The target was a phosphoesterase from a Bacillota bacterium: MEIGIISDTHIIKDLYKLKVFLNTKLKNIDTLIHLGDYKSIKAYNFLKENKKLYGVYGNVDDKGIKDSITKKRIISLNGYRIGLFHGHGDKSTTIKRVLEEFKNEKVDIITFGHSHKPLLKTKKGILLLNPGSPFNKRREKWYTYIILKLEEDYIESKMKFYKN

The starting design was a 90-residue minibinder: MKRSITISLILKQDPDDPDDSDNAKAKLKITFDEDGKKFSGSRDVKLSEDAVQKAVDDLAKKFNKYKKEVLKLVEKLGLGVSELYRIRRS

A model of the two together, with the target as the first chain:
């Protein structure tokens, strides 16, 4: 089972950019995780209409998004428990906030965003994933997203770096 | 000129002892794609941070003229395998 993981897309009005991404980089991917900061309700609805979307909201999301989905979620995909949390907050580091959020939960994988900092790491028996951003490279030349492959006896986390 | 780089962390349960949480294995794979031309390398990684850096350094040598770019991307990627991992399905 392959899953697309994206975050921090920050799309206000350029839905065409989002459509091109879905039809190229995610062409053969039906299931999408989005860790928040869609920005506009239009971008959120577009994703929901075009993929099997599992989402949480981020700190800059429109009210319509925050009313439609939760801040934190645990899902089950192909027998793996996956925590979703944007990672926003006032104190500590993003990773510490994310680990604290799931400290009393049984999860195999935690997915998060907010920092725009791509991450593939194991810690305390948990796989930690931050996809970075597919459209919002701050001072970097590379956009990022994750393809997660979940199989019976292995997990593959592919960090994709691309540019034009 | 279109470029993409894939950095993969592969976590696999040892089939001979599936119940031992210390038995998880890691592999690092790097694939470079430039205008449809692909080349890749992989290394098995012990569950320690030093082993990850060794695997990165060894893999970067295989990319020759792209070595510097690969090393910069890995440096920006929060990559680590420092805890034992057990693959679980409910």
């Amino acid at each position: 089972m392959e899953i697309g993981i994206i975050s921090d897309t920050h799309i206000i009005k350029d839905l065409y950019k989002l459509k091109v991404f879905l039809n190229t980089k995610l062409k053969n991917i039906d299931t999408l995780i989005h860790l928040g900061d869609y920005k506009s309700i239009k971008a959120y609805n577009f994703l929901k209409e075009n993929k099997k979307l599992y989402g949480v909201y981020g700190n800059v999301d429109d009210k319509g998004i925050k009313d439609s989905i939760t801040k934190k979620r645990i899902i089950s995909l192909n027998g793996y428990r996956i925590g979703l949390f944007h990672g926003h907050g006032d104190k500590s580091t993003t990773i510490k906030r994310v680990l604290e959020e799931f400290k009393n939960e049984k999860v195999d994988i935690i997915t998060f965003g907010h920092s725009h900092k791509p991450l593939l790491k194991t810690k305390k028996g948990i796989l930690l994933l931050n996809p970075g951003s597919p459209f919002n490279k701050r001072r970097e030349k590379w956009y990022t997203y994750i393809i997660l492959k979940l199989e019976e006896d292995y997990i593959e986390s592919k960090m994709k770096f691309y540019k034009n | 000129m279109k470029r993409s780089i894939t950095i993969s962390l592969i976590l696999k349960q040892d089939p001979d002892d599936p119940d031992d949480s210390d038995n998880a294995k890691a592999k690092l794979k790097i694939t470079f794609d430039e205008d449809g031309k692909k080349f890749s390398g992989s290394r098995d990684v012990k569950l320690s941070e030093d082993a990850v850096q060794k695997a990165v350094d060894d893999l970067a040598k295989k990319f020759n003229k792209y070595k510097k770019e690969v090393l910069k991307l890995v440096e920006k990627l929060g990559l680590g395998v420092s805890e034992l991992y057990r693959i679980r399905r409910s």

The site offered two exposed strand edges. The binder's first strand paired with target residues 153–161 and its fourth with target residues 118–122, while a helix and the tail covered nearby side chains. All structures and outcomes here came from computer prediction, not from experiment. Residues numbered above 90 are the target's; lower numbers are the binder's unless marked otherwise.

## Candidate 1: S8A, Y85F

Each swap removed a hydroxyl. Ser8 had hydrogen-bonded to Glu156, and Tyr85 had rested against Gly125, Ile126, Leu127 and Ile155. The pair was predicted to be tolerated, but was not kept. Ala8 lost the bond, while Phe85 retained most of the ring's contacts, suggesting that neither hydroxyl was essential.

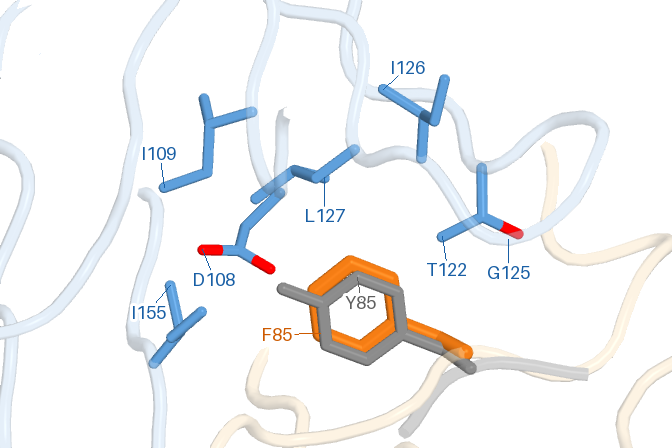
Y85F, with the old side chain gray, the new one orange, and target residues including Ile126, Leu127 and Ile155 blue. In every panel, a dashed line is a polar contact in that particular model; the text follows the consensus of the predictions, so the two can differ.

## Candidate 2: L79N, E83D, R89P

Leu79 had grazed Leu120, Glu83 had bonded to the Lys124 backbone, and Arg89 had formed a salt bridge with Glu152 while contacting target residues 78–80. Computed binding went down. None of the replacements made a steady contact, and the backbone bond from Gly78 to Pro118 disappeared. Any of these losses could have contributed.

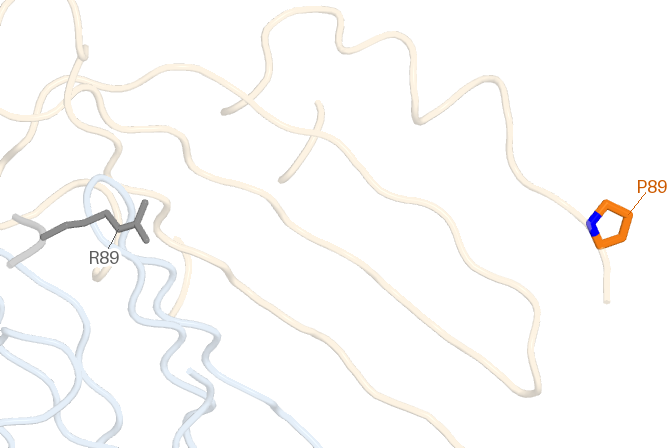
R89P, with the old binder laid onto the new pose and no target residue near enough to draw.

## Candidate 3: Q13P, K76L, R88Q

Gln13 had paired with the Asp153 backbone, while Lys76 and Arg88 had formed salt bridges with Glu140 and Asp108, respectively. Predicted binding was essentially unchanged, and the parent sequence stood. Pro13 lost the pairing and both bridges vanished, although Gln88 still bonded to Asp108. These polar links appeared dispensable.

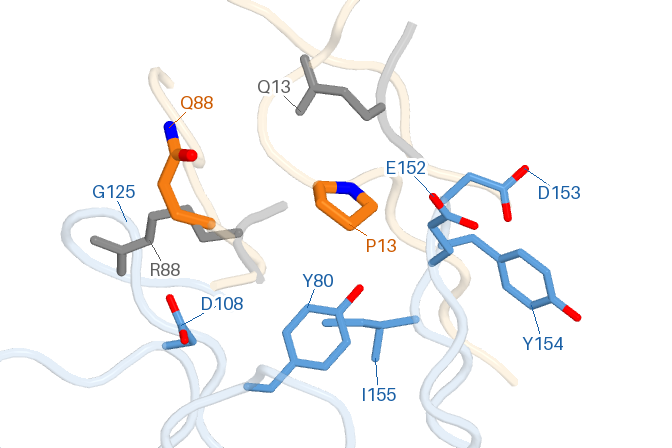
R88Q and Q13P beside target Tyr80, Asp108 and Asp153.

## Candidate 4: V81I, E83A, R88W

Val81 had brushed Thr122, Glu83 had held Lys124, and Arg88 had engaged Val107 and Asp108. This candidate underperformed the parent sequence in silico. All three new residues made only glancing contacts, and Gly78 lost its bond to Pro118. Since glutamine had been tolerated at 88, the missing salt bridge alone seemed an unlikely cause.

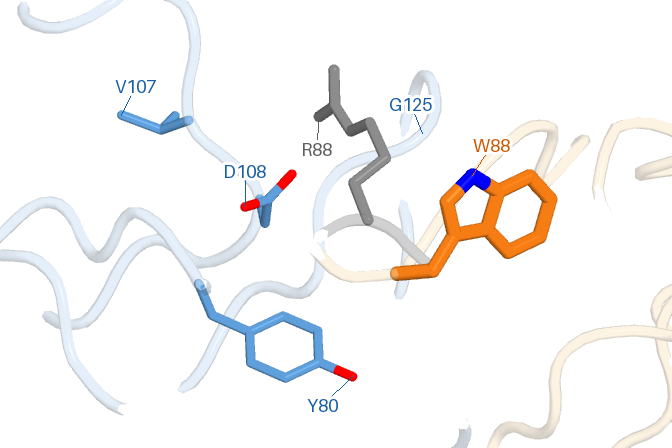
R88W near target Tyr80, Val107 and Asp108.

## Candidate 5: K76L, E83Y

These swaps replaced the charged partners of Glu140 and Lys124. Computed binding held level, and neither was carried forward. Leu76 skimmed Pro118 and Trp142, while Tyr83 made a backbone bond with Gly125 that may have compensated for the one lost at Lys124.

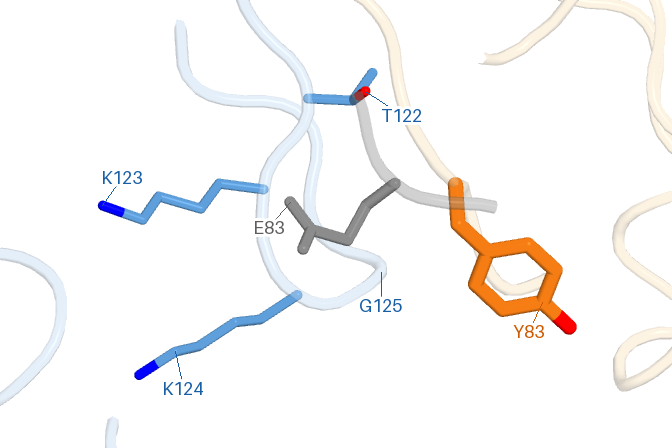
E83Y alongside the target segment from Thr122 to Gly125.

## Candidate 6: S8A, L73A

Ser8 had contacted Glu156 and Lys158, and Leu73, on the second helix, had leaned on Trp142 and Phe161. The swaps were predicted to strengthen binding, and this candidate became the parent sequence. Ala8 kept only Lys158, and Ala73 only Phe161, so the contacts did not explain the gain. The neutral showing of S8A in candidate 1 hinted at a role for position 73 without isolating it.

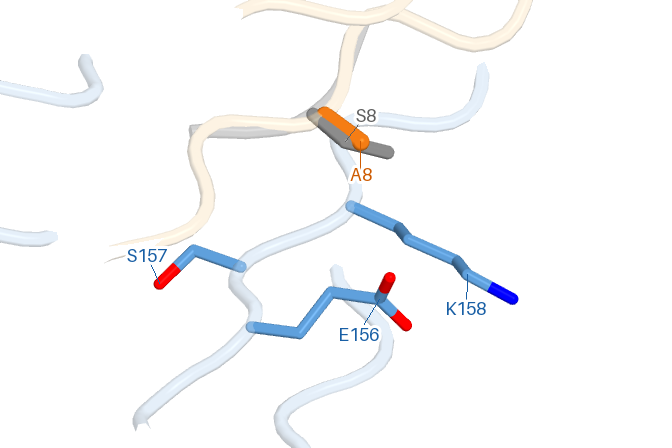
S8A opposite target Glu156, Ser157 and Lys158.

## Candidate 7: G80S, S82E

Gly80 had paired with the backbones of Leu120 and Thr122, and Ser82 had also bonded to Thr122. The swaps were predicted to be neutral and were not retained. Ser80 preserved the pairing and reached Lys121, while Glu82 traded a side-chain hydrogen bond for contact with Thr122 and Lys123. Gains and losses may have cancelled.

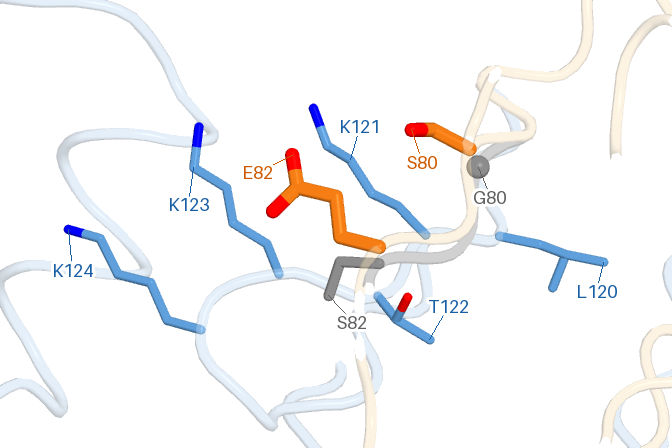
S82E and G80S along the target strand from Leu120 to Lys123.

## Candidate 8: L9K, K76R, R88L

Leu9 had paired with Ser157 midway along the first strand, Lys76 had touched Glu140, and Arg88 now only grazed target Tyr80 and Asp108. The candidate was predicted to bind far more weakly, and no reliable arrangement of the complex emerged. Leu9 had faced Leu120 in the starting design, so burying a charge there was a plausible, unproven cause.

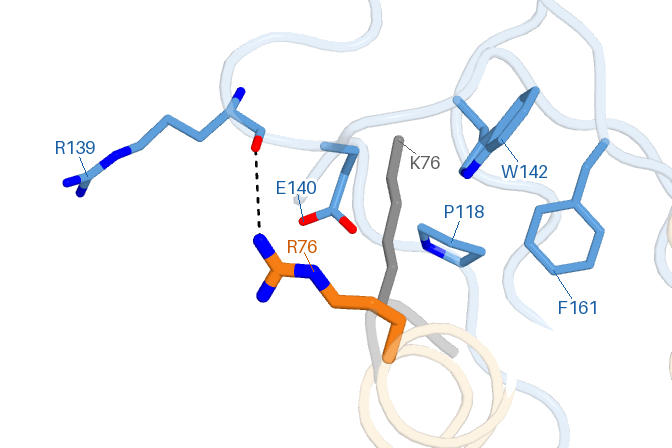
K76R with target Glu140, Trp142 and Phe161.

## Candidate 9: K76A, G80S, L84P

Lys76 had lain against Glu140, Gly80 had supplied strand pairing, and Leu84 had brushed Gly125. Computed binding went up, making this the new parent sequence. Ala76 sat lightly by Lys117, Pro118 and Phe161, Ser80 added Lys121, and nearby Leu77 reached Phe161. Pro84 gained no contact but may have stiffened its loop, where Glu83 now bonded to Thr122. No single swap could be credited.

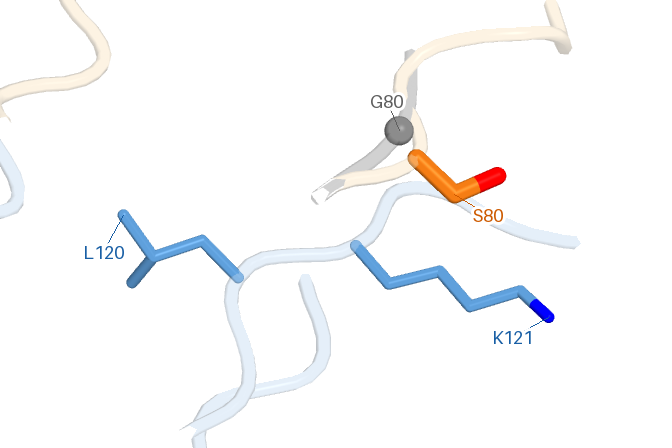
G80S beside target Leu120 and Lys121.

## Candidate 10: L11V, E83I, Y85G

Leu11 had touched Leu127, and Glu83 had engaged residues 122–124. Tyr85 had nestled among Thr122, Gly125, Ile126, Leu127 and Ile155 while bonding to the Asp108 backbone. The swaps were predicted to weaken binding. Val11 kept only its backbone pairing, Ile83 lost the hydrogen bonds, and Gly85 made no steady contact. Uncovering the hydrophobic patch around Leu127 probably contributed.

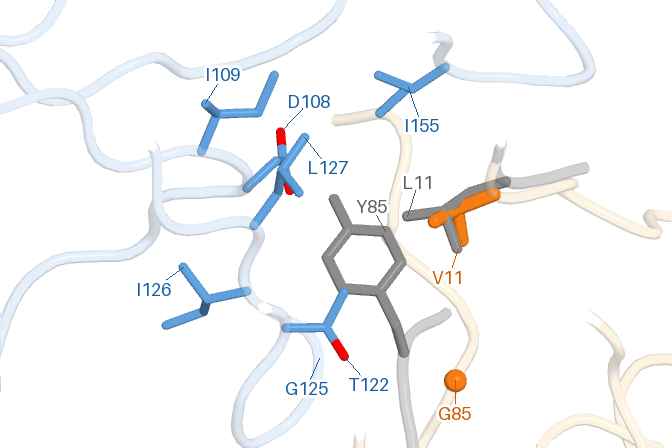
Y85G and L11V around target Thr122, Leu127 and Ile155.

## Candidate 11: L77K, Y85W

Leu77 had occupied a nonpolar cluster of Pro118, Leu119, Leu120, Met159 and Phe161, while Tyr85 had covered Leu127 and its neighbours. Computed binding fell sharply. Lys77 gained backbone bonds but lost much of that packing, Gly78 came unpaired, and Trp85 lost Leu127 and Asp108. A charge in oily surroundings, an oversized ring, or both could have been responsible.

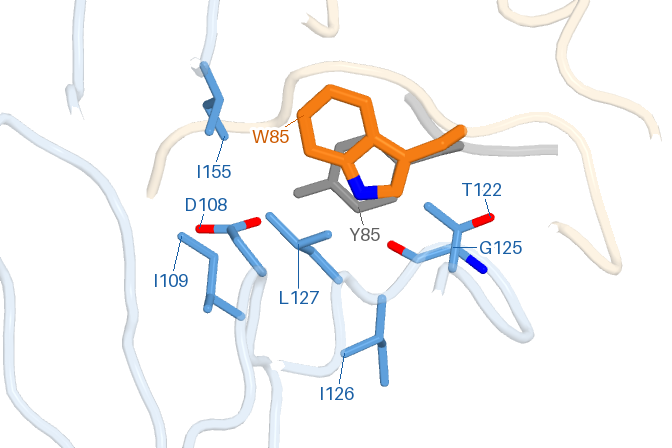
Y85W among target Asp108, Ile126, Leu127 and Ile155.

## Candidate 12: L11M, A73L, G78E

Leu11 had contacted Leu127, Ala73 had touched Phe161, and Gly78 had paired with Pro118 and Leu120. This candidate was predicted to bind more weakly. Yet Met11 added packing with Thr122 and Ile155, Leu73 regained Trp142, and Glu78 formed a salt bridge with Lys121. These contacts did not explain the decline, though undoing L73A or loosening Glu83, which lost Thr122 and Lys123, may have mattered.

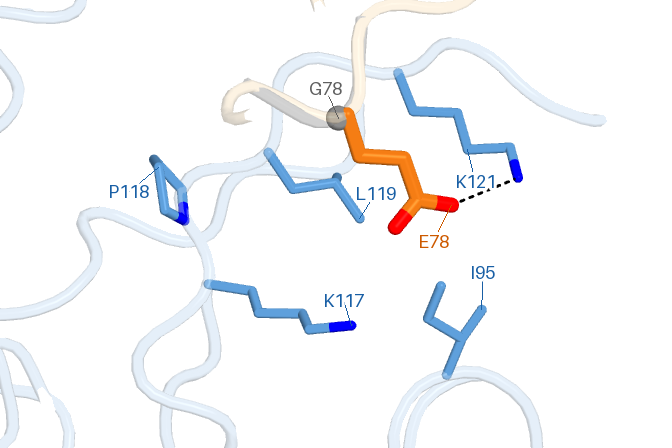
G78E near target Pro118, Leu119 and Lys121.

## Candidate 13: L77A, Y85F

Leu77 had filled the cluster around Leu120, and Tyr85 had bonded to Asp108 from the Leu127 patch. Trimming both was predicted to be tolerated, leaving the parent sequence in place. Ala77 kept Phe161 and paired with the Leu120 backbone, and Phe85 preserved the ring's packing. Neither leucine's full bulk nor tyrosine's hydroxyl seemed necessary.

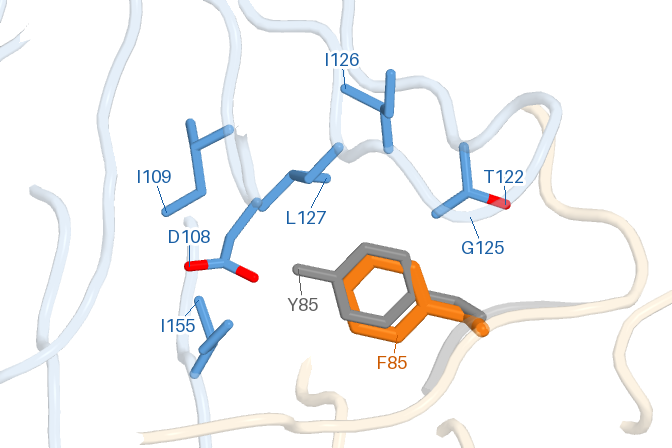
Y85F with target Asp108, Thr122, Leu127 and Ile155.

## Candidate 14: L11F, L79V

Leu11 had rested on Leu127, whereas Leu79 had only skimmed Leu120. The pair was predicted to be damaging. Phe11 stayed paired with Ile155 but exchanged Leu127 for Thr122, and Val79 remained marginal. Position 11 possibly favored leucine's shape, although it had never been varied alone.

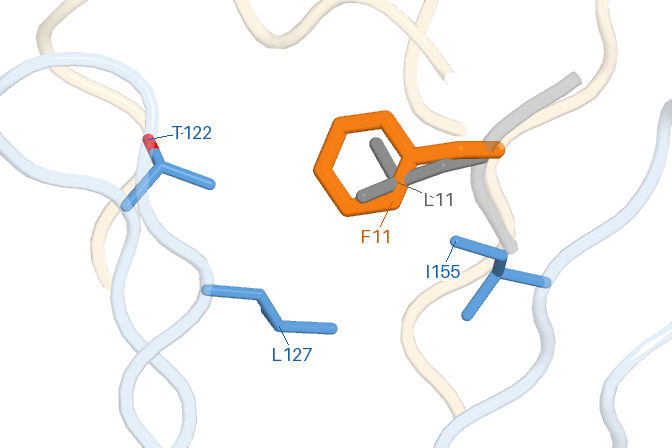
L11F beside target Thr122, Leu127 and Ile155.

## Candidate 15: L77F, G78E

Leu77 had contacted both target strands, and Gly78 had bonded to the backbones of Pro118 and Leu120. The candidate underperformed severely in silico. The binder adopted a different pose, with Phe77 grazing Trp142 and Phe161, and Glu78 lying against Tyr145, Lys160 and Tyr162. Because Glu78 had preserved strand pairing in candidate 12, crowding by the new ring was the likelier trigger.

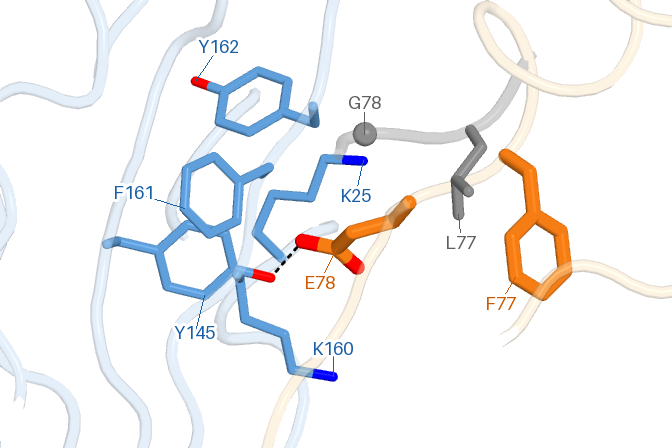
G78E and L77F near target Tyr145, Phe161 and Tyr162, with the old binder laid onto the new pose.

## The resulting design

Candidate 9 was the best overall, carrying S8A, L73A, K76A, G80S and L84P: MKRSITIALILKQDPDDPDDSDNAKAKLKITFDEDGKKFSGSRDVKLSEDAVQKAVDDLAKKFNKYKKEVLKAVEALGLSVSEPYRIRRS

Its interface was modelled with confidence, and it was predicted to bind more tightly than the starting design.

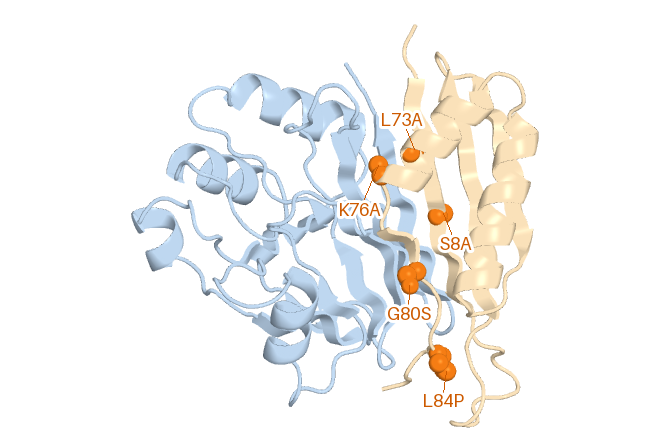
The whole final complex, with the target pale blue, the binder pale orange, and side chains differing from the start as orange spheres.

## What the target wanted

The predictions favored a binder that paired with both strand edges, through the backbones of residues 5, 7, 9 and 11 on one side and Gly78 and Ser80 on the other. Nonpolar side chains completed the fit: Ile5 against Trp142, Ile7 against Phe161, leucines at 9 and 11, leucine or alanine at 77, and tyrosine or phenylalanine at 85 over Leu127. Alanines at 8, 73 and 76, serine at 80 and proline at 84 were favored in combination, while the salt bridges from 76 and 88 appeared expendable.

The changes to avoid, all inferred from combined swaps, were a charge at 9, lysine or phenylalanine at 77, glutamate at 78, glycine or tryptophan at 85, replacement of Leu11 or Leu79, and stripping several polar contacts from the tail around Glu83. Intact strand pairing and well-fitted side chains were better guides to predicted binding than added contacts alone.